The surface this nanobody covers on its target, a bacterial DUF2958 domain-containing protein, has three parts: a largely polar loop near the N-terminus, strands bearing aromatic and acidic side chains, and a short helix near the C-terminus. All structures here are modelled, and changes in binding are judged by computation rather than by experiment.

Target sequence: MAKLPALGSTSEIRDPIVQVKWFTPDSNWTWWVIEYDPESHIGYGLVHGLEQEFGTFYLDEVEEIRGSLGLPVERDLQFDPQPVSQVMNRA

Starting nanobody: QVQLQESGGGLVQAGGSLRLSCAASGRTDSLNIMGWFRQAPGKEREFVAAVYVLYGMTYYADSVKGRFTISRDNAKNTVFLQMNSLKPEDTAVYYCAGSVSIRDPPLPEKYNYWGKGTQVTVSS

The two are predicted to dock like this:
């Protein structure tokens, strides 16, 4: 998660850039990461699960999540950074 | 610079409904969240509802969920608060607020622009 915007740094950008996508391969959760603090391991972004919400999350806890087949959360290596508006209705 | 103008307040019997409007003018393209707060005499200003301007996602205080609905007319930069099943404890001055931030819609300190308020009085 190196070189992502710092926590709070995009707070006044109407449509900030999602830098990284994490997802559950065996369920329906996605983390669209906008900001990340490497010291606290806190990310900020759009979280899609039962609903979509902006919020903070602790990435160490995200990495421990397992879906219905016991699979861990994965980083989408094919994801190109793009605005939140471009990902909002895809999940 | 943004100006916010509320309308639609008034006196209503318990169980009744009101619809508040908030018209935004000026540099409205800087607003990312619009919301409603309320303040009863002797109490602190309290979050009621908010909507993300670009995304349309909404947030509500627990005390109003299921009774109040926030909505927005994108073409007019107008936000509405439909208030149903009103209770005497909903009596307050209702303020429209606008934020240039996309963070923390319930926090009043995140809002840069405030209307003058409109009185809602719910009689028992």
């Amino acid at each position: 998660m190196a070189k992502l915007p710092a926590l709070g740094s995009t707070s006044e950008i109407r449509d900030p850039i999602v830098q990284v996508k994490w997802f559950t391969p065996d369920s329906n959760w996605t983390w669209w990461v906008i900001e990340y603090d490497p010291e606290s391991h806190i990310g900020y972004g759009l979280v899609h699960g039962l609903e979509q919400e902006f919020g903070t999350f602790y990435l160490d806890e995200v990495e421990e999540i397992r879906g219905s087949l016991g699979l861990p959360v994965e980083r989408d290596l094919q994801f190109d950074p793009q605005p939140v508006s471009q990902v909002m209705n895809r999940a | 610079q943004v100006q916010l103008q509320e309308s639609g307040g008034g006196l209503v019997q318990a169980g009744g409904s009101l619809r508040l409007s908030c018209a935004a003018s000026g540099r409205t393209d800087s607003l990312n969240i619009m919301g409603w707060f309320r303040q009863a005499p002797g109490k602190e200003r309290e979050f009621v509802a908010a909507v993300y301007v670009l995304y349309g996602m909404t947030y509500y205080a627990d005390s109003v969920k299921g009774r109040f609905t926030i909505s927005r007319d994108n073409a007019k930069n107008t936000v509405f608060l439909q208030m149903n099943s009103l209770k005497p404890e909903d009596t307050a001055v209702y303020y429209c607020a606008g934020s240039v931030s996309i963070r923390d819609p319930p926090l009043p300190e995140k809002y840069n622009y405030w209307g003058k308020g409109t009185q809602v009085t719910v009689s028992s």

Residues are numbered sequentially along each chain, not by an antibody scheme. At the start, the binder's CDR1 hydrogen-bonds to target Arg14. CDR2 lies against target Asp15, strand residues Leu46 and Phe54, and the helix from Val84 to Met88. CDR3 follows target Ser11 and Glu12 and reaches Glu35 and Tyr44. This design is the current lead until a variant outperforms it.

The first trial, L31M in CDR1, leaves predicted affinity about the same. Binder Leu31 hydrogen-bonds to target Arg14 through its backbone, and methionine does likewise. A main-chain contact probably cares little which of these side chains is attached. Leu31 stays.

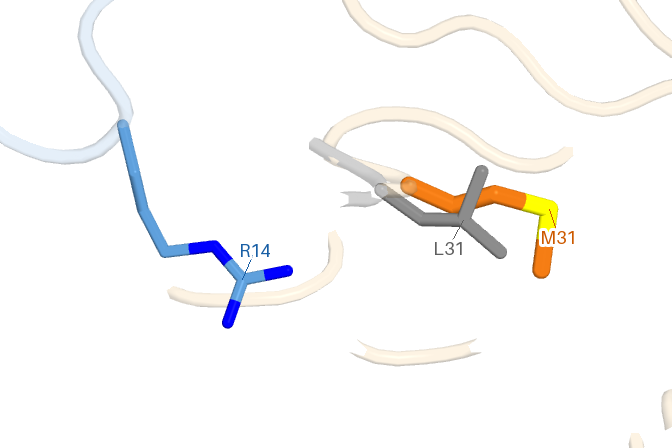
L31M beside target Arg14, with the old side chain gray, the new one orange and target residues blue. Dashes in these pictures mark polar contacts in a single prediction; a bond that most other predictions lack is treated as absent in the text.

With I102Y in CDR3, predicted affinity rises. Isoleucine makes a backbone-to-backbone hydrogen bond with target Ser11 and rests against Ser11 and Pro16. Tyrosine keeps these contacts, extends to target Tyr44 and Phe54, and hydrogen-bonds to Thr10. A ring with a polar tip appears to suit this meeting of loop and strands, even though binder Asn32 loses its hydrogen bond to target Arg14. The variant becomes the current lead.

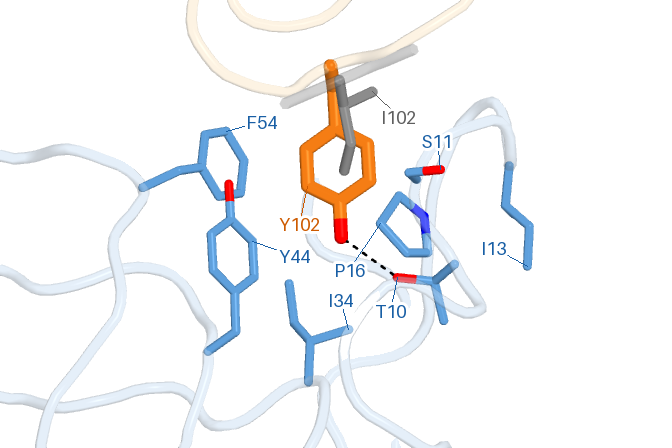
I102Y among target Thr10, Ser11, Pro16, Tyr44 and Phe54.

At the same position, Y102M is predicted to be tolerated. Methionine retains the backbone bond to target Ser11 and touches Arg14, but gives up Thr10, Pro16, Tyr44 and Phe54, while binder Ser101 loses its bond to Ser11. Gains elsewhere may compensate: binder Asn32 bonds to target Arg14 again, Tyr55 leans on target Asp15, and Met57 reaches target Glu53. The current lead keeps Tyr102.

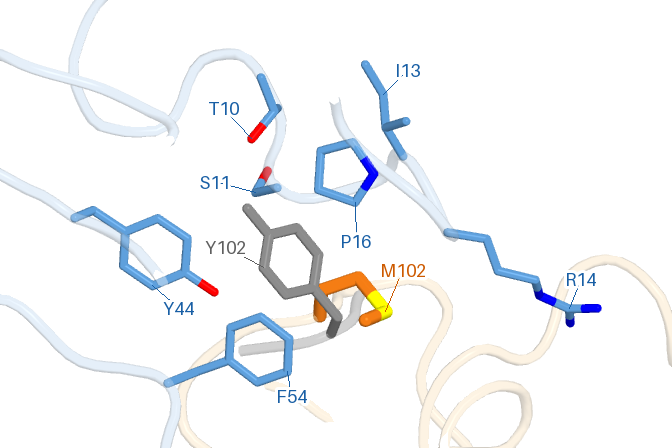
Y102M with target Thr10, Ser11, Arg14, Pro16, Tyr44 and Phe54.

The combination L54W/Y55M/R103W is predicted to be severely damaging, and the model cannot place the binder reliably. In the current lead, Leu54 lies against target Arg14 and Asp15, Tyr55 bonds to Asp15 while covering Phe54 and the helix, and Arg103 forms a salt bridge with target Glu35. Added bulk or lost polar groups could be responsible, but no single swap can be blamed. None is kept.

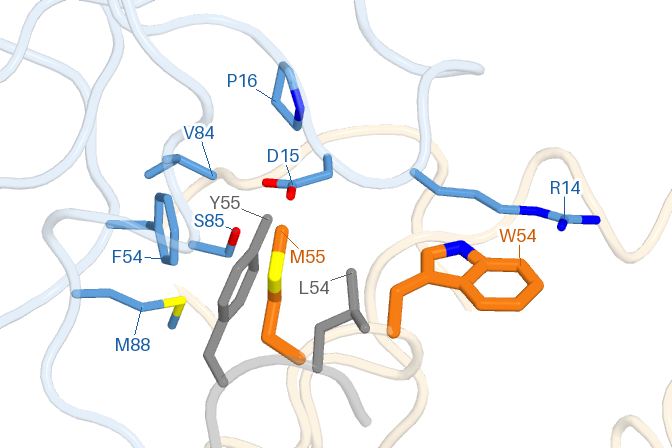
The L54W and Y55M swaps near target Arg14, Asp15, Phe54 and Met88.

V53R, in CDR2, sends predicted affinity sharply down. Binder Val53 only grazes target Arg14, and the variant has no dependable binding geometry. A long, positive side chain may be repelled by that arginine or may distort CDR2, so even a peripheral residue can be a poor place for a drastic swap. Valine remains.

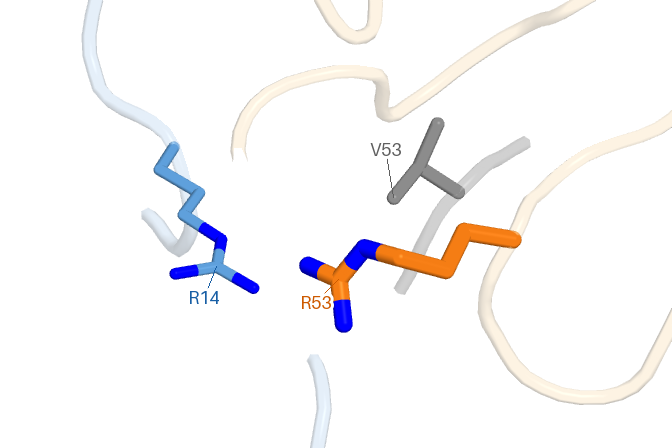
V53R next to target Arg14.

Predicted affinity for Y102W falls. Tryptophan preserves the Ser11 backbone bond and tyrosine's packing partners on the target, adds Ile34, and bonds to the backbone of Thr10. The contacts do not explain the decline, though the larger ring may fit less comfortably. Touching more of the target is no guarantee of improvement, and Tyr102 stays.

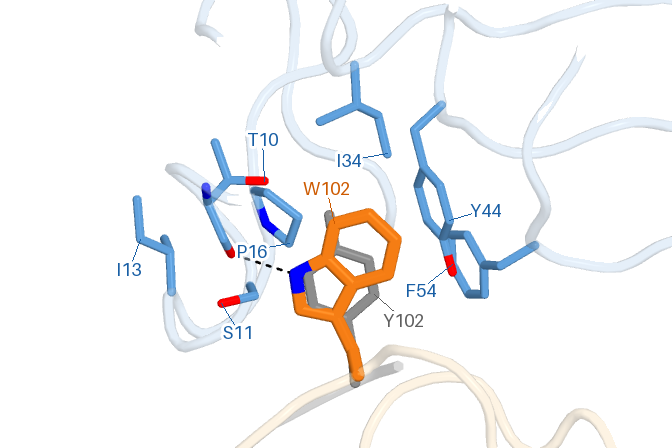
Y102W among target Thr10, Ser11, Pro16, Ile34, Tyr44 and Phe54.

Pairing D29L/Y55K lowers predicted affinity steeply and leaves the binder's placement uncertain. Binder Asp29 contacts target Arg14 through its backbone, which leucine could in principle also do. Lysine at 55 would put a charge against the nonpolar Phe54, Val84 and Met88 of the target. That makes it the likelier culprit, but this trial cannot separate the swaps, and both are dropped.

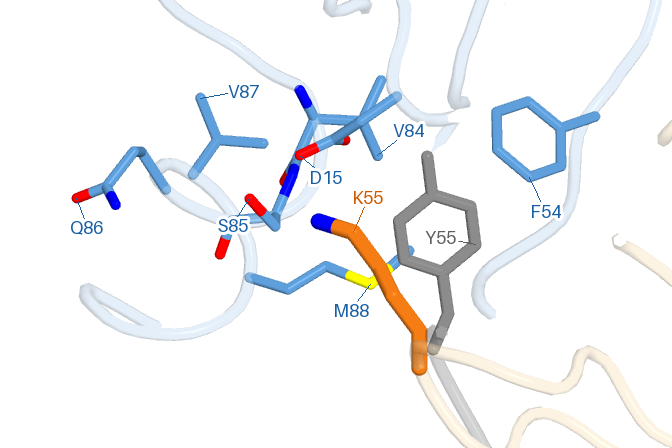
Y55K laid onto the earlier design's pose, near target Asp15, Phe54, Val84 and Met88.

On its own, Y55R is predicted to be highly damaging, with no trustworthy complex emerging. Arginine might seem a natural partner for target Asp15, but tyrosine both bonds to that residue and covers Phe54, Val84, Ser85 and Met88. The inference is that this mostly nonpolar patch needs a broad, uncharged side chain more than Asp15 needs a countercharge. The current lead is unchanged.

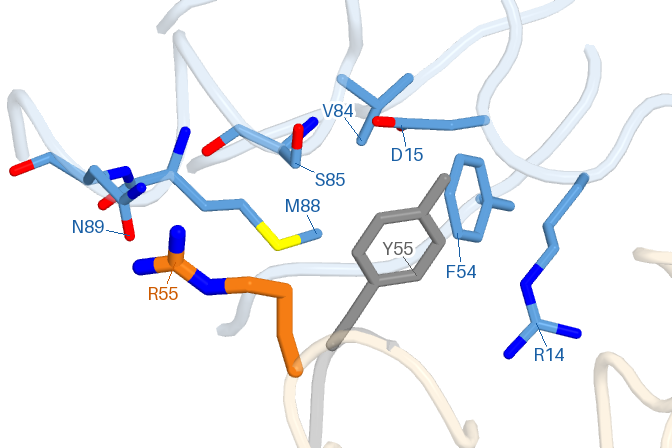
Y55R laid onto the earlier design's pose, near target Asp15, Phe54, Val84 and Met88.

Back in CDR3, S101I makes predicted affinity fall. Binder Ser101 hydrogen-bonds to the backbone of target Ser11, whereas isoleucine merely rests against Ser11 and Glu12. Since Y102M lost that bond without a net cost, part of the problem may be a branched, greasy group pressed against a polar loop. Serine is retained.

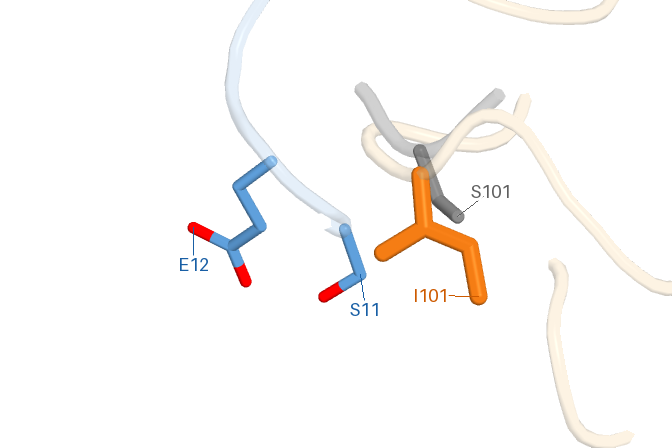
S101I beside target Ser11 and Glu12.

The triple swap Y55K/Y102F/R103Y brings a large drop in predicted affinity, and the binder finds no convincing position. It removes the ring that covers the target helix, the hydroxyl available to target Thr10, and the charge that pairs with target Glu35. The result echoes the earlier trials with a positive residue at 55, so it says little about the CDR3 swaps. All are discarded.

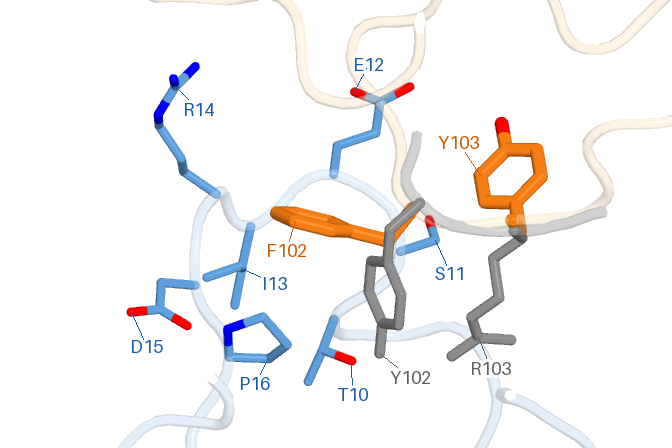
The Y102F and R103Y swaps laid onto the earlier design's pose, beside target Thr10 through Pro16.

R103H is predicted to be advantageous. Histidine stays against target Ser11 and Tyr44, as arginine did, but the salt bridge to Glu35 disappears. No new contact accounts for the gain. Perhaps a compact ring settles here more readily than a long, flexible chain, and the salt bridge was worth less than it looked. His103 joins the current lead.

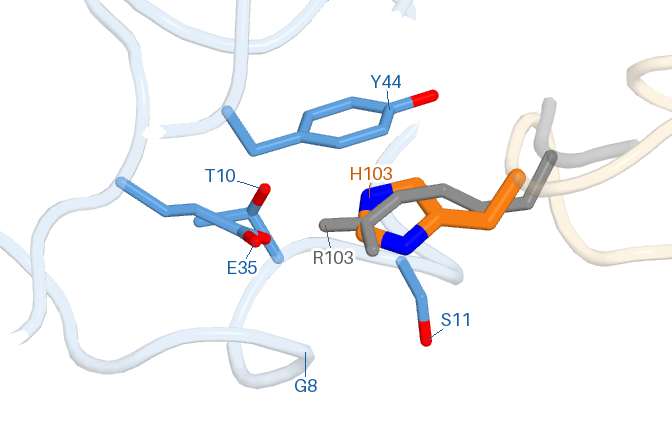
R103H with target Ser11, Glu35 and Tyr44.

Together, N32Q/M57I/Y102S hold predicted affinity roughly level. Where binder Asn32 only skimmed the target loop, glutamine bonds to the Ser11 backbone and lies against Arg14. Ile57 keeps methionine's contacts with target Gln52, Phe54 and Met88 but loses Leu46. Ser102 surrenders the ring's packing and the Thr10 bond, keeps the main-chain link to target Ser11 and adds another bond to that backbone, while binder Ser101 loses its own. Gains and losses may cancel, and the set is not adopted.

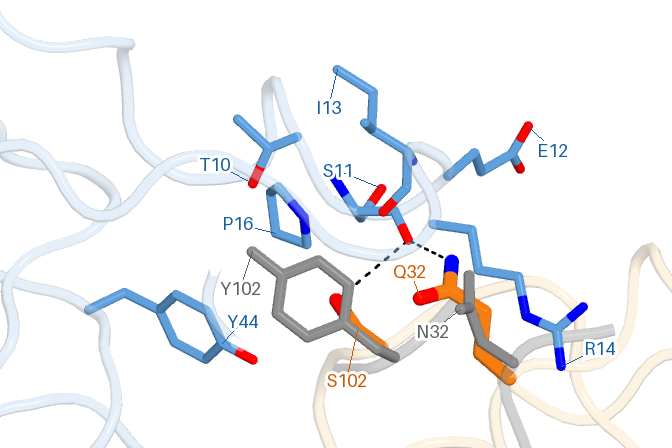
The N32Q and Y102S swaps with target Thr10, Ser11, Arg14, Pro16 and Tyr44.

Under I33V/Y55W, predicted affinity rises. Binder position 33 has no persistent target contact with either residue. Trp55 maintains the hydrogen bond to target Asp15 and the cover over Phe54, Val84, Ser85 and Met88, while its packing shifts from Asp15 to Pro16. An indole offers both a broad nonpolar face and a hydrogen-bond donor, a plausible match for this site, although Val33 could contribute indirectly. Both swaps enter the current lead.

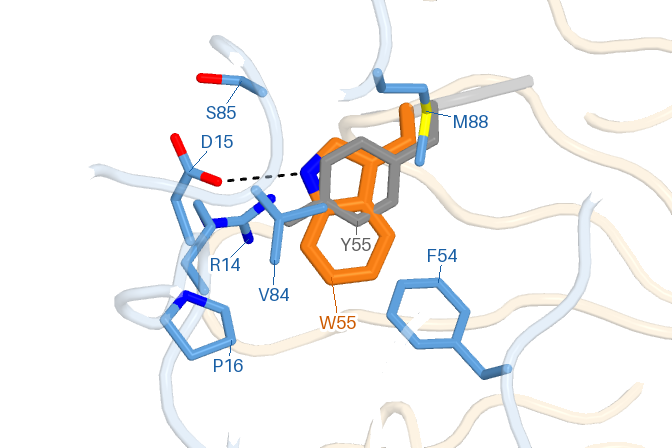
Y55W among target Asp15, Pro16, Phe54, Val84, Ser85 and Met88.

S30T/P106G/L107V is predicted to be tolerated, with little change either way. Serine and threonine at binder position 30 both just brush target Arg14, and CDR3 positions 106 and 107 make no lasting contact before or after. The outcome fits their place at or beyond the rim of the interface. The current lead stands.

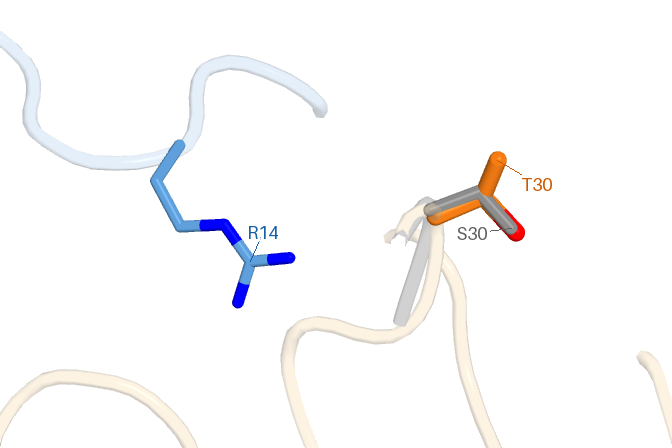
S30T near target Arg14.

The related set S30T/Y59K/P106G is predicted to be advantageous. Binder Thr30 again only brushes target Arg14, and Gly106 stays clear of the target. In CDR2, Tyr59 lay against target Glu53 and bonded to the backbone of Phe54, whereas lysine scarcely reaches Glu53, so direct contacts do not explain the gain. Attraction between lysine and that acidic residue is one possibility. The previous trial points toward Y59K, but it also carried L107V, so the comparison is imperfect. The whole set is carried forward.

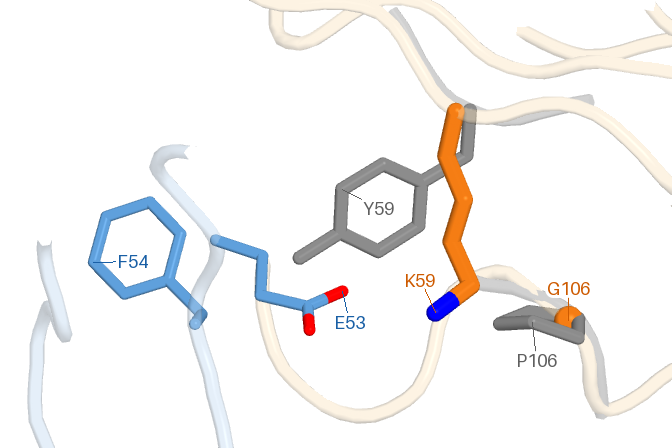
The Y59K and P106G swaps, with target Glu53 and Phe54.

For Y52A in CDR2, predicted affinity falls dramatically, and the modelled complex becomes unreliable. Binder Tyr52 packs against target Phe54, which a methyl group is unlikely to reach. The ring may also brace the CDR2 loop, so its modest footprint probably understates its role. Tyr52 is kept.

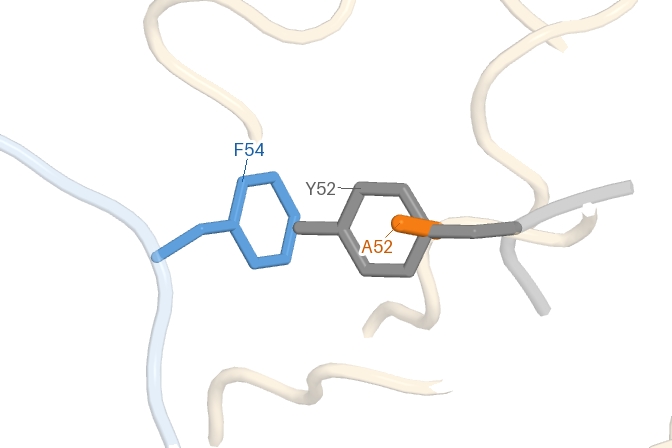
Y52A opposite target Phe54.

V100T in CDR3 makes little difference to predicted affinity. Binder Val100 rests against target Glu12, and the similarly shaped threonine hydrogen-bonds to it instead. The new bond may only repay the cost of taking water away from both polar groups. The current lead retains valine.

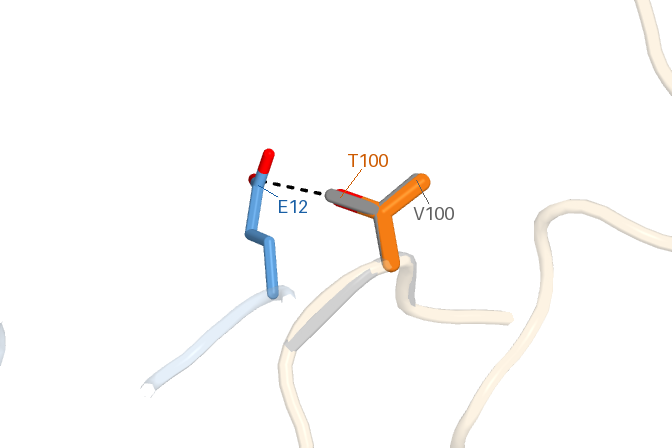
V100T beside target Glu12.

Restoring starting residues with W55Y/Y102I/G106P is predicted to be very damaging. Binder Tyr55 still covers target Phe54 and the helix and bonds to Asp15, adding a bond to the Arg14 backbone but losing Pro16. Ile102 keeps target Pro16 and the Ser11 backbone bond but abandons Thr10, Tyr44 and Phe54, and Pro106 makes no steady contact. Binder Ser101 loses its bond to target Ser11, while Asn32 engages target Glu12 and Arg14. The drop agrees with the earlier benefit of I102Y, though it cannot be divided among the swaps. The current lead is retained.

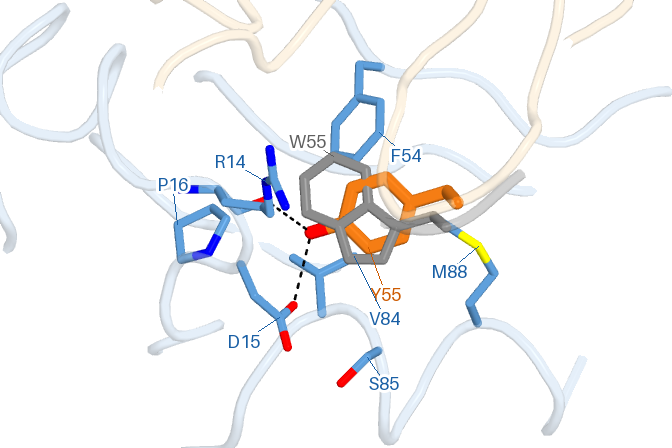
W55Y with target Arg14, Asp15, Pro16, Phe54, Val84 and Met88.

The best design overall carries S30T/I33V/Y55W/Y59K/I102Y/R103H/P106G. Its predicted affinity is far above that of the starting nanobody, and its interface is modelled with confidence, now including a hydrogen bond from binder His103 to target Glu35.

Final nanobody: QVQLQESGGGLVQAGGSLRLSCAASGRTDTLNVMGWFRQAPGKEREFVAAVYVLWGMTKYADSVKGRFTISRDNAKNTVFLQMNSLKPEDTAVYYCAGSVSYHDPGLPEKYNYWGKGTQVTVSS

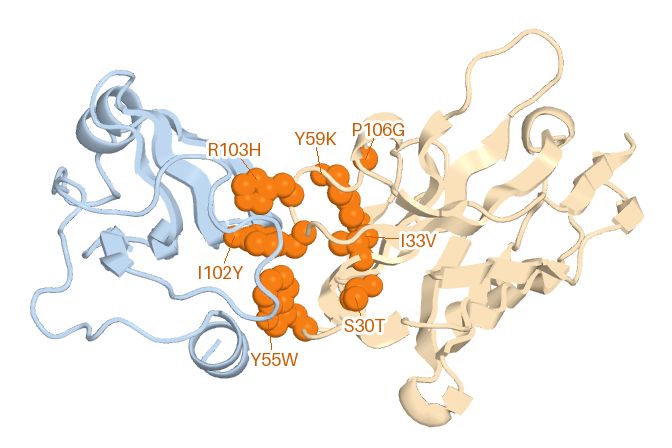
The whole final complex, with the target pale blue, the binder pale orange and side chains that differ from the start shown as orange spheres.

Against this target, the predictions favor an aromatic CDR2 over Phe54 and the helix. That means tyrosine at binder position 52 and, at 55, a large ring able to hydrogen-bond to target Asp15, with tryptophan in the best design. Binder Leu54 and Met57 add nonpolar contacts alongside, and the CDR1 backbone at 29 and 31 holds target Arg14.

In CDR3, the predictions favor a small polar serine at 101, a backbone bond from 102 to target Ser11, and histidine over arginine at 103. Tyrosine at 102 links the target's loop to its strands, although methionine does about as well, as does serine with accompanying swaps. Position 100 accepts valine or threonine, and Lys59 is supported only as part of a set. The predictions argue against positive side chains at binder positions 53 and 55, alanine at 52, isoleucine at 101, and isoleucine or tryptophan at 102.